Minibinder mutations against a DUF2314 domain-containing protein

The target is a DUF2314 domain-containing protein from Betaproteobacteria.

Target sequence: MKLSAVLALLLLTATANAQIGDRVVMAKDESPVMAAAIAKAQGSLDTFLATYAKPPAGADMFRLKVKITDENGSEHMWVMPFKQTKTGFTGTISNDPQIVESVENGEEITFKRADISDWGYVQNGKQKGSYTVCALFTTMPANVVKQYREQHGFEC

Starting binder: MLDLRGITFREAVRLIRDYFSSLSEEEREELLEALREAGFEVSPPRVAPEGYTRVYIRDGRKPGKPRIDVFIDVEGDSKDSVYYRI

Computed backbone of the complex, before any changes:
Amino acid sequence: MKLSAVLALLLLTATANAQIGDRVVMAKDESPVMAAAIAKAQGSLDTFLATYAKPPAGADMFRLKVKITDENGSEHMWVMPFKQTKTGFTGTISNDPQIVESVENGEEITFKRADISDWGYVQNGKQKGSYTVCALFTTMPANVVKQYREQHGFEC
Amino acid sequence: MLDLRGITFREAVRLIRDYFSSLSEEEREELLEALREAGFEVSPPRVAPEGYTRVYIRDGRKPGKPRIDVFIDVEGDSKDSVYYRI
């Protein structure tokens, strides 16, 4: 009975084409690995924005990860598409929130540079940026990480 | 008898996040079974590679839609934990 549930879970993960942001992992902002990842993303944000303004061939899926906090907790959400403004950023929440209730998938939000925890894009099938995803991988089973590398082009 | 039929996926995730660690082993089994009866797919607690203990939950009630999997740390202080998209 429980063996069948485990086998069904493994089979589902092997057959599905999961989209970016299909999974949510709870992790601490202040773990050394995650803090380093956020700092790396924030320190390279201007390089990413310059790349977005003049995209190289084969680049797609330009997105920002934005920390949303409300009375139910904090959730780092992918935002795609987005635009830099004179006072910050606007962009579209591109996943269904699982914890926060203050935003919805498809909602346009306004946010500041300080709210950005990561960035990413795909070039020729390879993930660029997404440092917080790589940090999450260090806490996940190796077979799940391998699946993400093979299906979504993560190299970490 | 715990009856969780009709709760939202967000409510199910919050039940695990907020209560699971405080429950006895018997109460944990009752909670997970009630969630399964409500249509969620949930794992028993499992140890992740870095030693974190997690419960996996998936909303099995939404056929034909992309599945959303949530891994929830059920050991340690959940107040300091935040949720990240992959």
């Amino acid at each position: 009975m429980k063996l069948s549930a485990v086998l069904a879970l493994l089979l589902l993960t092997a057959t599905a084409n999961a989209q970016i942001g299909d999974r949510v992992v709870m992790a601490k902002d202040e773990s050394p690995v995650m803090a380093a990842a956020i700092a790396k993303a924030q320190g390279s944000l201007d390089t990413f924005l310059a790349t977005y303004a003049k995209p190289p061939a084969g680049a797609d899926m330009f997105r920002l990860k934005v920390k949303i906090t409300d009375e139910n907790g904090s959730e780092h959400m992918w935002v795609m598409p987005f635009k830099q403004t004179k006072t910050g950023f606007t962009g579209t929440i591109s996943n269904d929130p699982q914890i926060v209730e203050s935003v919805e998938n498809g909602e346009e939000i306004t946010f500041k540079r300080a709210d950005i925890s990561d960035w990413g894009y795909v070039q020729n099938g390879k993930q660029k940026g997404s440092y917080t995803v790589c940090a999450l991988f260090t806490t996940m089973p190796a077979n799940v990480v391998k699946q993400y590398r093979e299906q979504h082009g993560f190299e970490c | 008898m715990l009856d969780l039929r009709g709760i939202t996926f967000r409510e199910a995730v919050r039940l695990i996040r907020d209560y699971f660690s405080s429950l006895s082993e018997e109460e944990r089994e009752e909670l997970l079974e009630a969630l399964r009866e409500a249509g969620f797919e949930v794992s028993p607690p499992r140890v992740a590679p870095e030693g974190y203990t997690r419960v996996y939950i998936r909303d099995g009630r939404k056929p034909g839609k992309p599945r959303i999997d949530v891994f929830i740390d059920v050991e340690g202080d959940s107040k300091d934990s935040v949720y990240y998209r992959i």

All structures, and each mutation's effect on binding, are computed rather than measured.

1. Binder Asp69 goes to Gly and Ile86 to Trp. Asp69, on strand 4, forms a salt bridge with target Arg23, while the terminal Ile86 nestles against target Val25, Val133, Met140 and Tyr148. Predicted binding is much weaker, and the starting binder remains the parent. No reliable pose emerges; a loosened strand or crowding by tryptophan could be responsible.

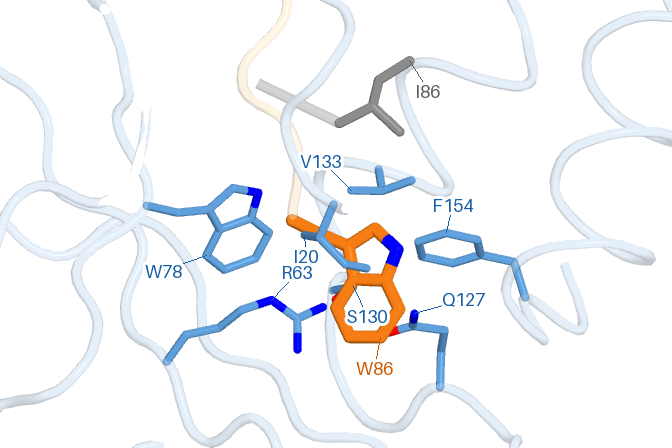
Ile86 to Trp, overlaid on the parent's pose, with the old side chain gray, the new one orange and target residues including Trp78 and Val133 blue. Dashes in these pictures mark polar contacts in a single prediction; the text counts only contacts that most of the models share.

2. Arg14 goes to Asn and Phe71 to Gln. Arg14, on helix 1, pairs with target Glu101; Phe71, on strand 4, contacts target Val25. The design is predicted to bind worse and is dropped. Its placement is uncertain, and the losses of charge and nonpolar surface cannot be separated.

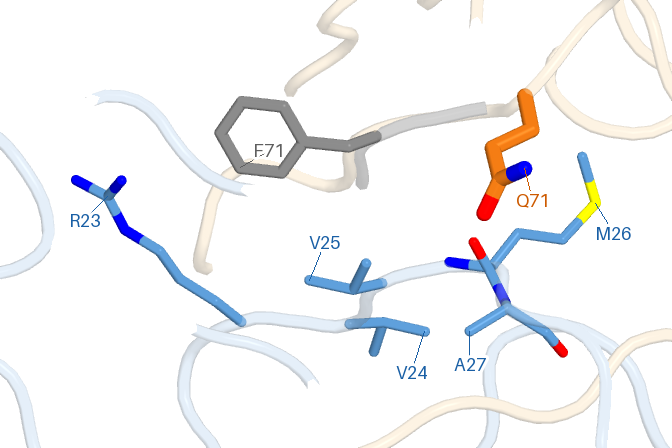
Phe71 to Gln, overlaid on the parent's pose, beside target Val24, Val25 and Met26.

3. Val82 goes to Ser on strand 5, where valine touches target Asp29, Ser74 and His76. Predicted affinity increases greatly, making this the parent. Serine keeps the backbone bond to target Ala27 and adds a hydrogen bond to target Asp29. A small hydroxyl probably suits that carboxylate better than methyl groups do.

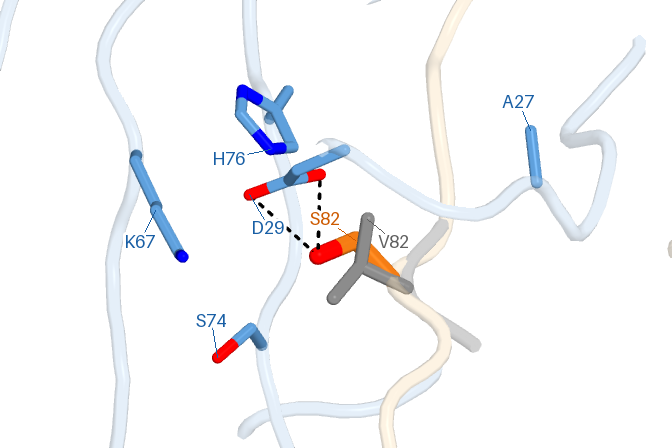
Val82 to Ser near target Ala27, Asp29 and Ser74.

4. Arg10 goes to Glu and Asp69 to Gln. From helix 1, Arg10 hydrogen-bonds to the backbone of target Pro97 and Val100; Asp69 makes backbone bonds with target Asp22 and Val24. The pair is computed to be strongly unfavorable and is discarded. There is no dependable pose, but glutamate cannot donate arginine's hydrogen bonds and may repel target Glu101.

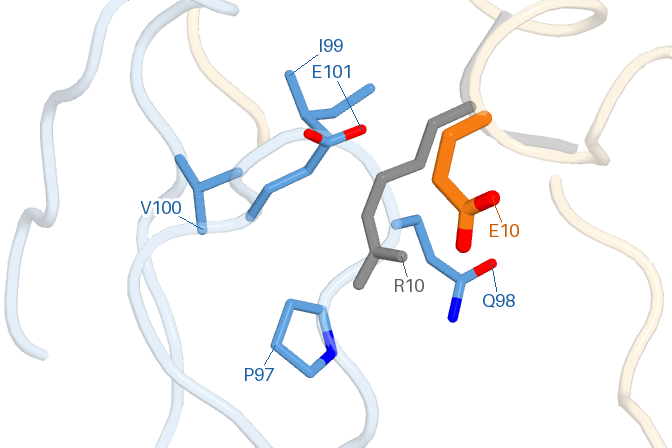
Arg10 to Glu, overlaid on the parent's pose, beside target Pro97, Val100 and Glu101.

5. Glu50 goes to Val and Ile68 to His. Loop residue Glu50 touches target Thr138 and Thr139; Ile68, on strand 4, lies against target Asp22, Arg23, Val24 and Gln98. Predicted affinity decreases sharply, so the parent stays. The complex cannot be modelled confidently. Histidine may fit poorly in isoleucine's place, though either mutation could be responsible.

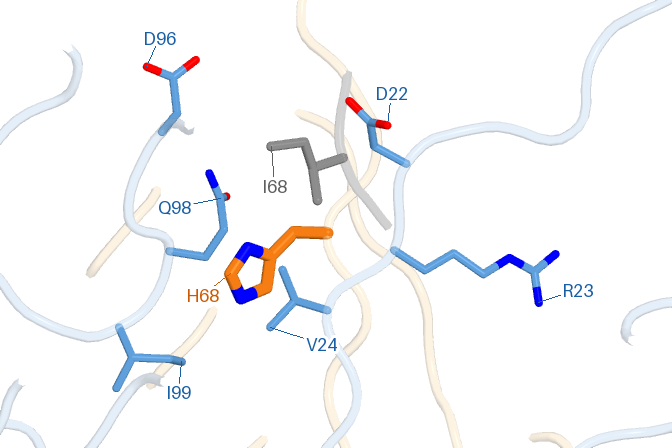
Ile68 to His, overlaid on the parent's pose, near target Asp22, Val24 and Gln98.

6. Ile68, with those same contacts, goes to Pro. This is predicted to impair binding and is not kept. Proline retains only target Gln98. Lost packing probably contributes, as may proline's poor fit to strand geometry.

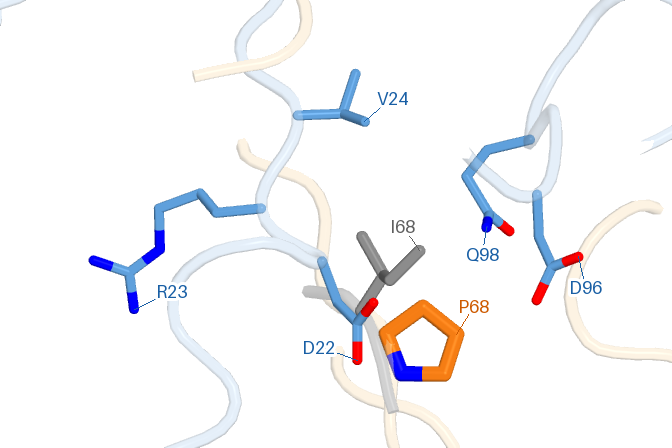
Ile68 to Pro near target Arg23, Val24 and Gln98.

7. Glu50 goes to Asp and Tyr56 to Ala. Glu50 rests on target Thr138 and Thr139, while Tyr56, on strand 3, has no persistent target contact. The design is predicted to bind better and becomes the parent. Asp50 forms a backbone bond with target Thr138; Ala56 likewise lacks steady contact. The shorter acid may seat the loop better, but an indirect effect of alanine is also possible.

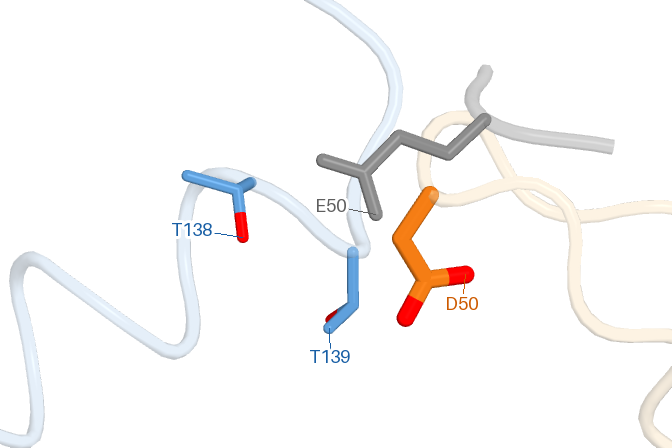
Glu50 to Asp beside target Thr138 and Thr139.

8. Val70 goes to Glu and Phe71 to Arg. Val70 touches target Gln98; Phe71 contacts target Arg23 and Val25 and makes backbone bonds with target Val24 and Met26. Predicted binding is far weaker, and the parent stands. Glu70 only grazes target Met26, and Arg71 leans on it without those backbone bonds. Two new charges may be poorly accommodated along this largely nonpolar stretch.

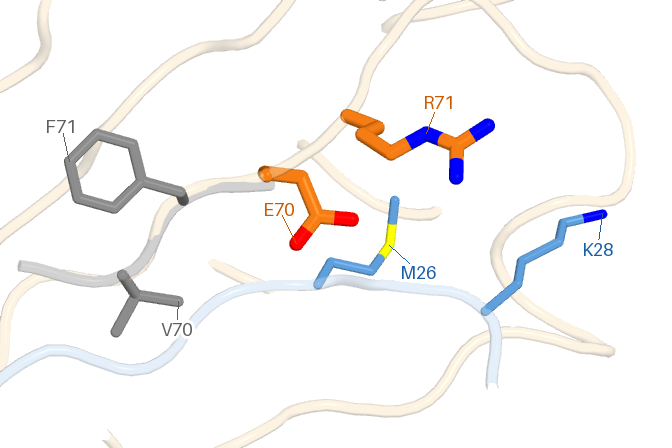
Phe71 to Arg and Val70 to Glu near target Met26 and Lys28, with the parent overlaid on the new pose.

9. Arg10 goes to Thr and Ser82 to Tyr. Arg10 bonds to the backbone of target Pro97, Ile99 and Val100, and Ser82 to target Asp29. Together they are predicted to impair binding severely, and neither is kept. Thr10 only brushes the target, while Tyr82 touches target Asp29 and Lys67 without serine's side-chain hydrogen bond. Either loss of polar contact could explain the result.

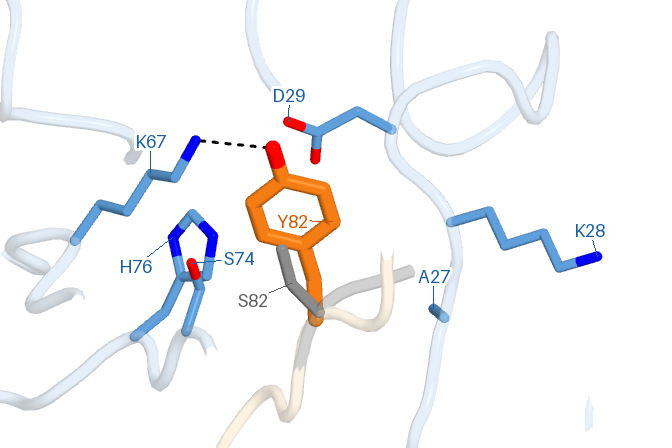
Ser82 to Tyr near target Asp29, Lys67 and Ser74.

10. Ser81, a loop residue against target Met26, goes to Leu. Predicted affinity decreases greatly, so serine stays. Leucine touches the same methionine, and the contacts do not explain the drop.

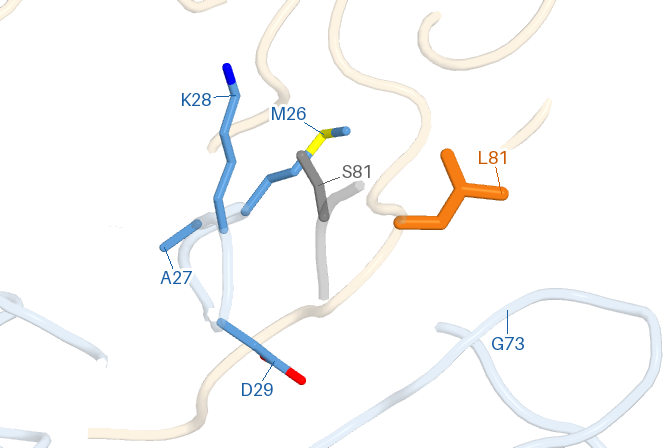
Ser81 to Leu near target Met26, Ala27 and Lys28.

11. Asp73, also in a loop touching target Met26, goes to Asn. Predicted binding is about the same, and the parent is retained. Asparagine preserves the contact, suggesting that the negative charge matters little here.

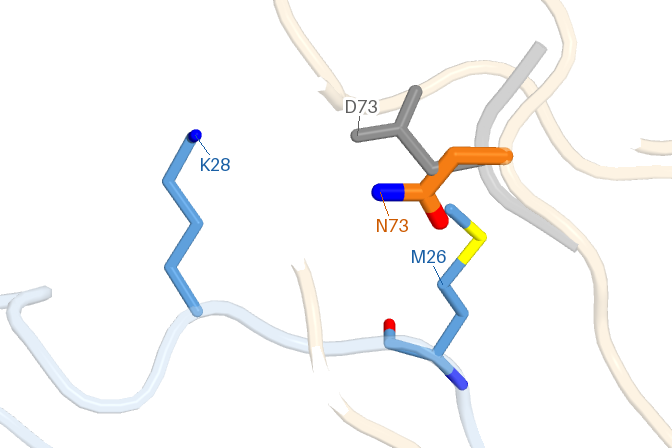
Asp73 to Asn beside target Met26 and Lys28.

12. Tyr83 goes to Leu on strand 5, where tyrosine lies among target Val24, Met26, Glu75 and Ile99. The mutation is computed to be roughly neutral and is not adopted. Leucine keeps these neighbors and adds target Gln98, so hydrophobic bulk without a ring appears sufficient.

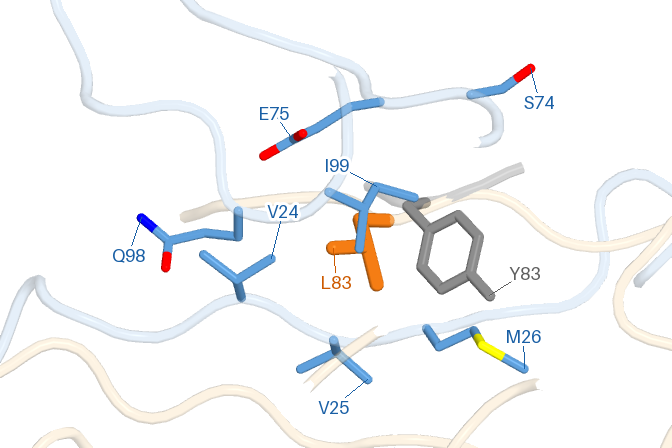
Tyr83 to Leu among target Val24, Met26 and Ile99.

13. Phe71 goes to Gly and Arg85 to Ile. Phe71 pairs with the target strand at Val24 and Met26; Arg85, on strand 5, forms a salt bridge with target Asp22 and hydrogen bonds with target Asn95 and Asp96. The design is predicted to bind worse and is set aside. Gly71 scarcely reaches target Met26, and Ile85 keeps its backbone bonds but loses those polar links. Both changes may contribute.

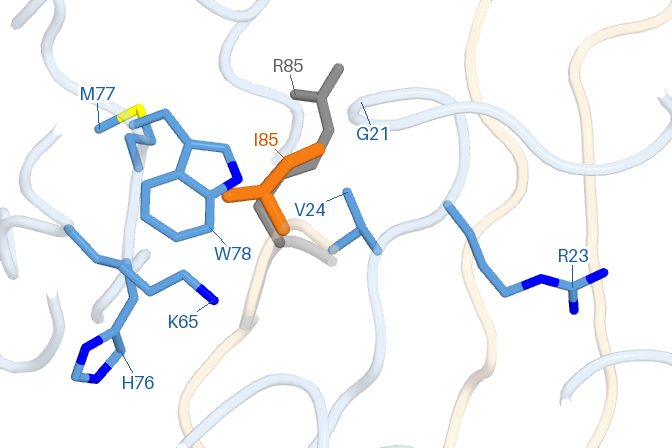
Arg85 to Ile near target Lys65, His76, Met77 and Trp78.

14. Tyr84 goes to Trp. This strand 5 tyrosine contacts target Ala27, Met34, His76 and Leu136 and hydrogen-bonds to target Asp29. Predicted affinity is essentially unchanged, so tyrosine stays. Tryptophan preserves these interactions and reaches further, including to target Ile38 and Ser117. The site seems to accept a larger ring without rewarding it.

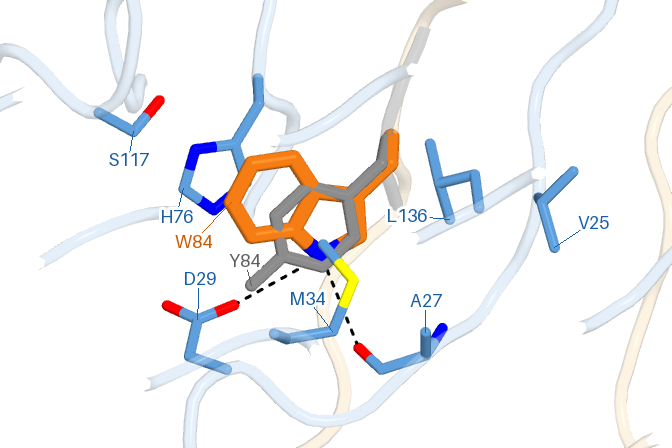
Tyr84 to Trp among target Asp29, Met34, His76 and Leu136.

15. Tyr84, in that same pocket, goes to Lys. The mutation is computed to be highly unfavorable and is rejected. Lysine forms a salt bridge with target Asp29 and still touches target Met34, His76 and Leu136. The ion pair probably cannot repay the cost of replacing a ring with a flexible, charged chain in mostly nonpolar surroundings.

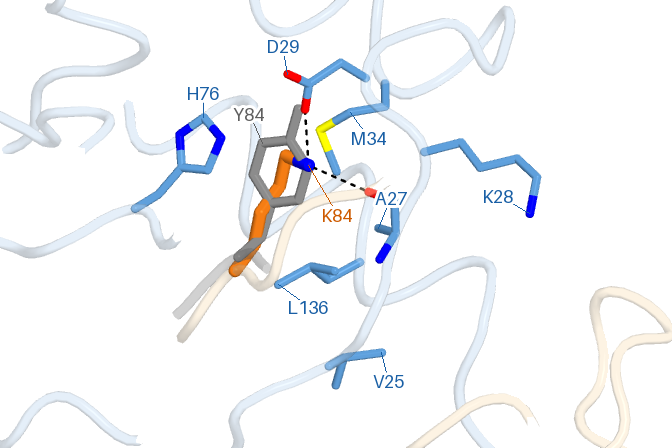
Tyr84 to Lys among target Asp29, Met34 and His76.

16. Phe71 goes to Met. Phenylalanine rests on target Arg23 and Val25, with backbone bonds to target Val24 and Met26. The mutation is predicted to improve binding and is carried forward. Met71 lies against target Met26 and Ala27, while binder Asp69 takes over those backbone bonds and binder Tyr52 gains a hydrogen bond to target Lys28. Strand 4 appears to slide by two residues, and this rearrangement may underlie the gain.

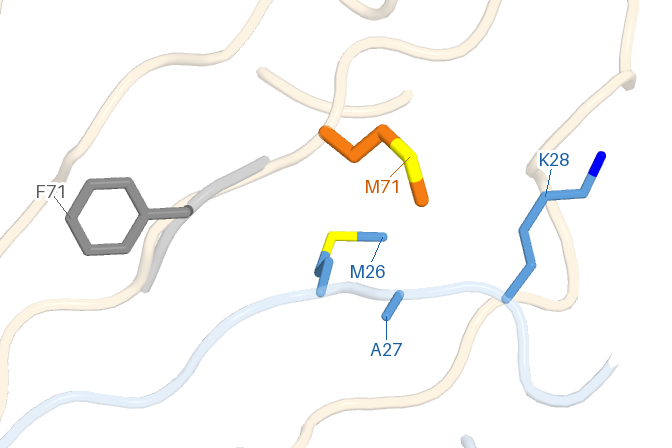
Phe71 to Met near target Met26, Ala27 and Lys28, with the earlier binder overlaid on the new pose.

17. Met71, against target Met26 and Ala27, goes to Trp. Predicted binding is much weaker, and methionine stays. Tryptophan recovers the backbone bonds phenylalanine made and reaches target Met140, Pro141 and Val144. It may pull the strand back into its earlier alignment, though the contacts alone do not account for so large a loss.

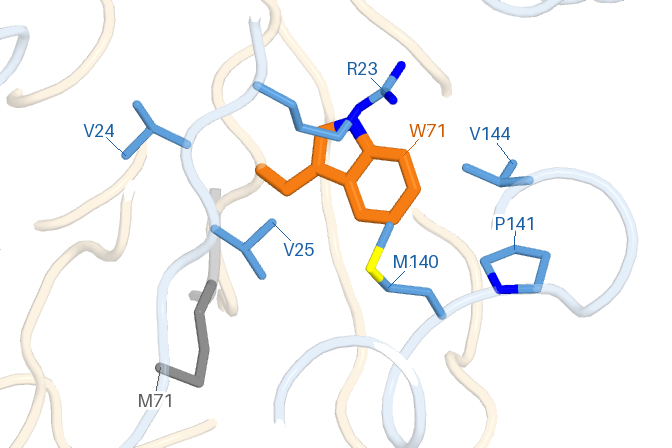
Met71 to Trp near target Val25, Met140 and Pro141, with the parent overlaid on the new pose.

18. Arg67 goes to Phe. On strand 4, arginine makes backbone bonds with target Asp22 and Val24 and sits close to the like-charged target Arg23. Predicted affinity holds about level, leaving the parent in place. Phenylalanine keeps only the bond to target Val24, so relief of repulsion may offset the lost contacts.

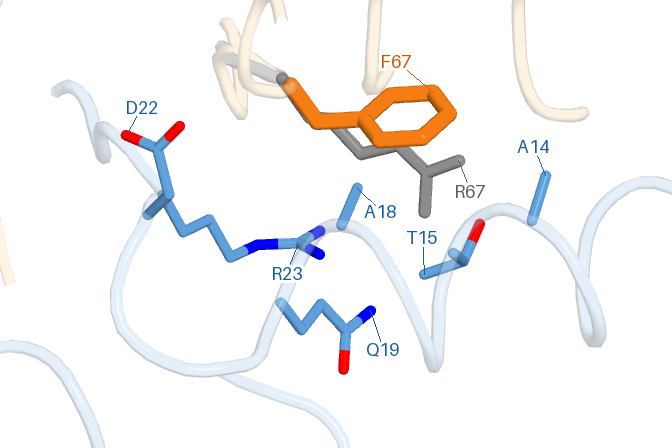
Arg67 to Phe near target Gln19, Asp22 and Arg23.

The best overall is design 16, which carries Val82 to Ser, Glu50 to Asp, Tyr56 to Ala and Phe71 to Met and is predicted to bind far better than the start.

Final binder: MLDLRGITFREAVRLIRDYFSSLSEEEREELLEALREAGFEVSPPRVAPDGYTRVAIRDGRKPGKPRIDVMIDVEGDSKDSSYYRI

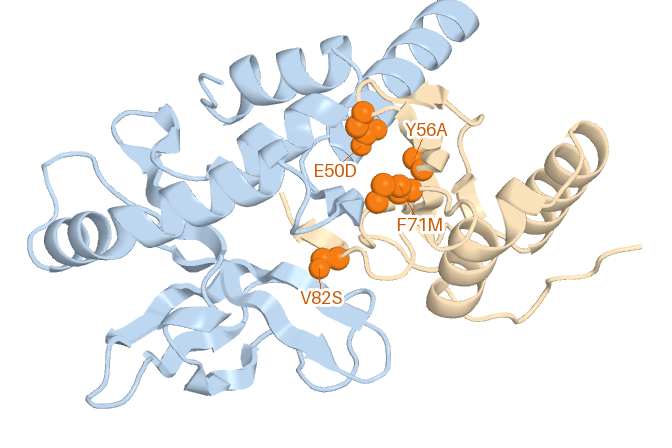
The final complex, with the target pale blue, the binder pale orange and side chains that differ from the start as orange spheres.

The predictions favor a binder whose strands 4 and 5 pair with the target backbone along Asp22 to Ala27 and at Ser74 and His76. On strand 5, they prefer a small hydrogen-bond donor at 82 facing target Asp29, a hydrophobic side chain at 83 (Tyr or Leu) and an aromatic one at 84 (Tyr or Trp). On strand 4, they prefer Ile to Pro at 68, and flexible Met to Phe or Trp at 71.

The best model also keeps Arg10 against the target loop around Ile99, Arg85 beside target Asp22, and Ile86 in a hydrophobic pocket. These positions are only mutated alongside others, so their individual importance is inferred; similarly, Asp50 and Ala56 are favored only as a pair.

The single mutations to avoid, by prediction, are Pro68, Trp71, Leu81 and Lys84. Paired mutations that put glycine on strand 4, or replace its nonpolar residues with polar or charged ones, also fare poorly. Extra contacts or a new salt bridge do not by themselves ensure stronger predicted binding.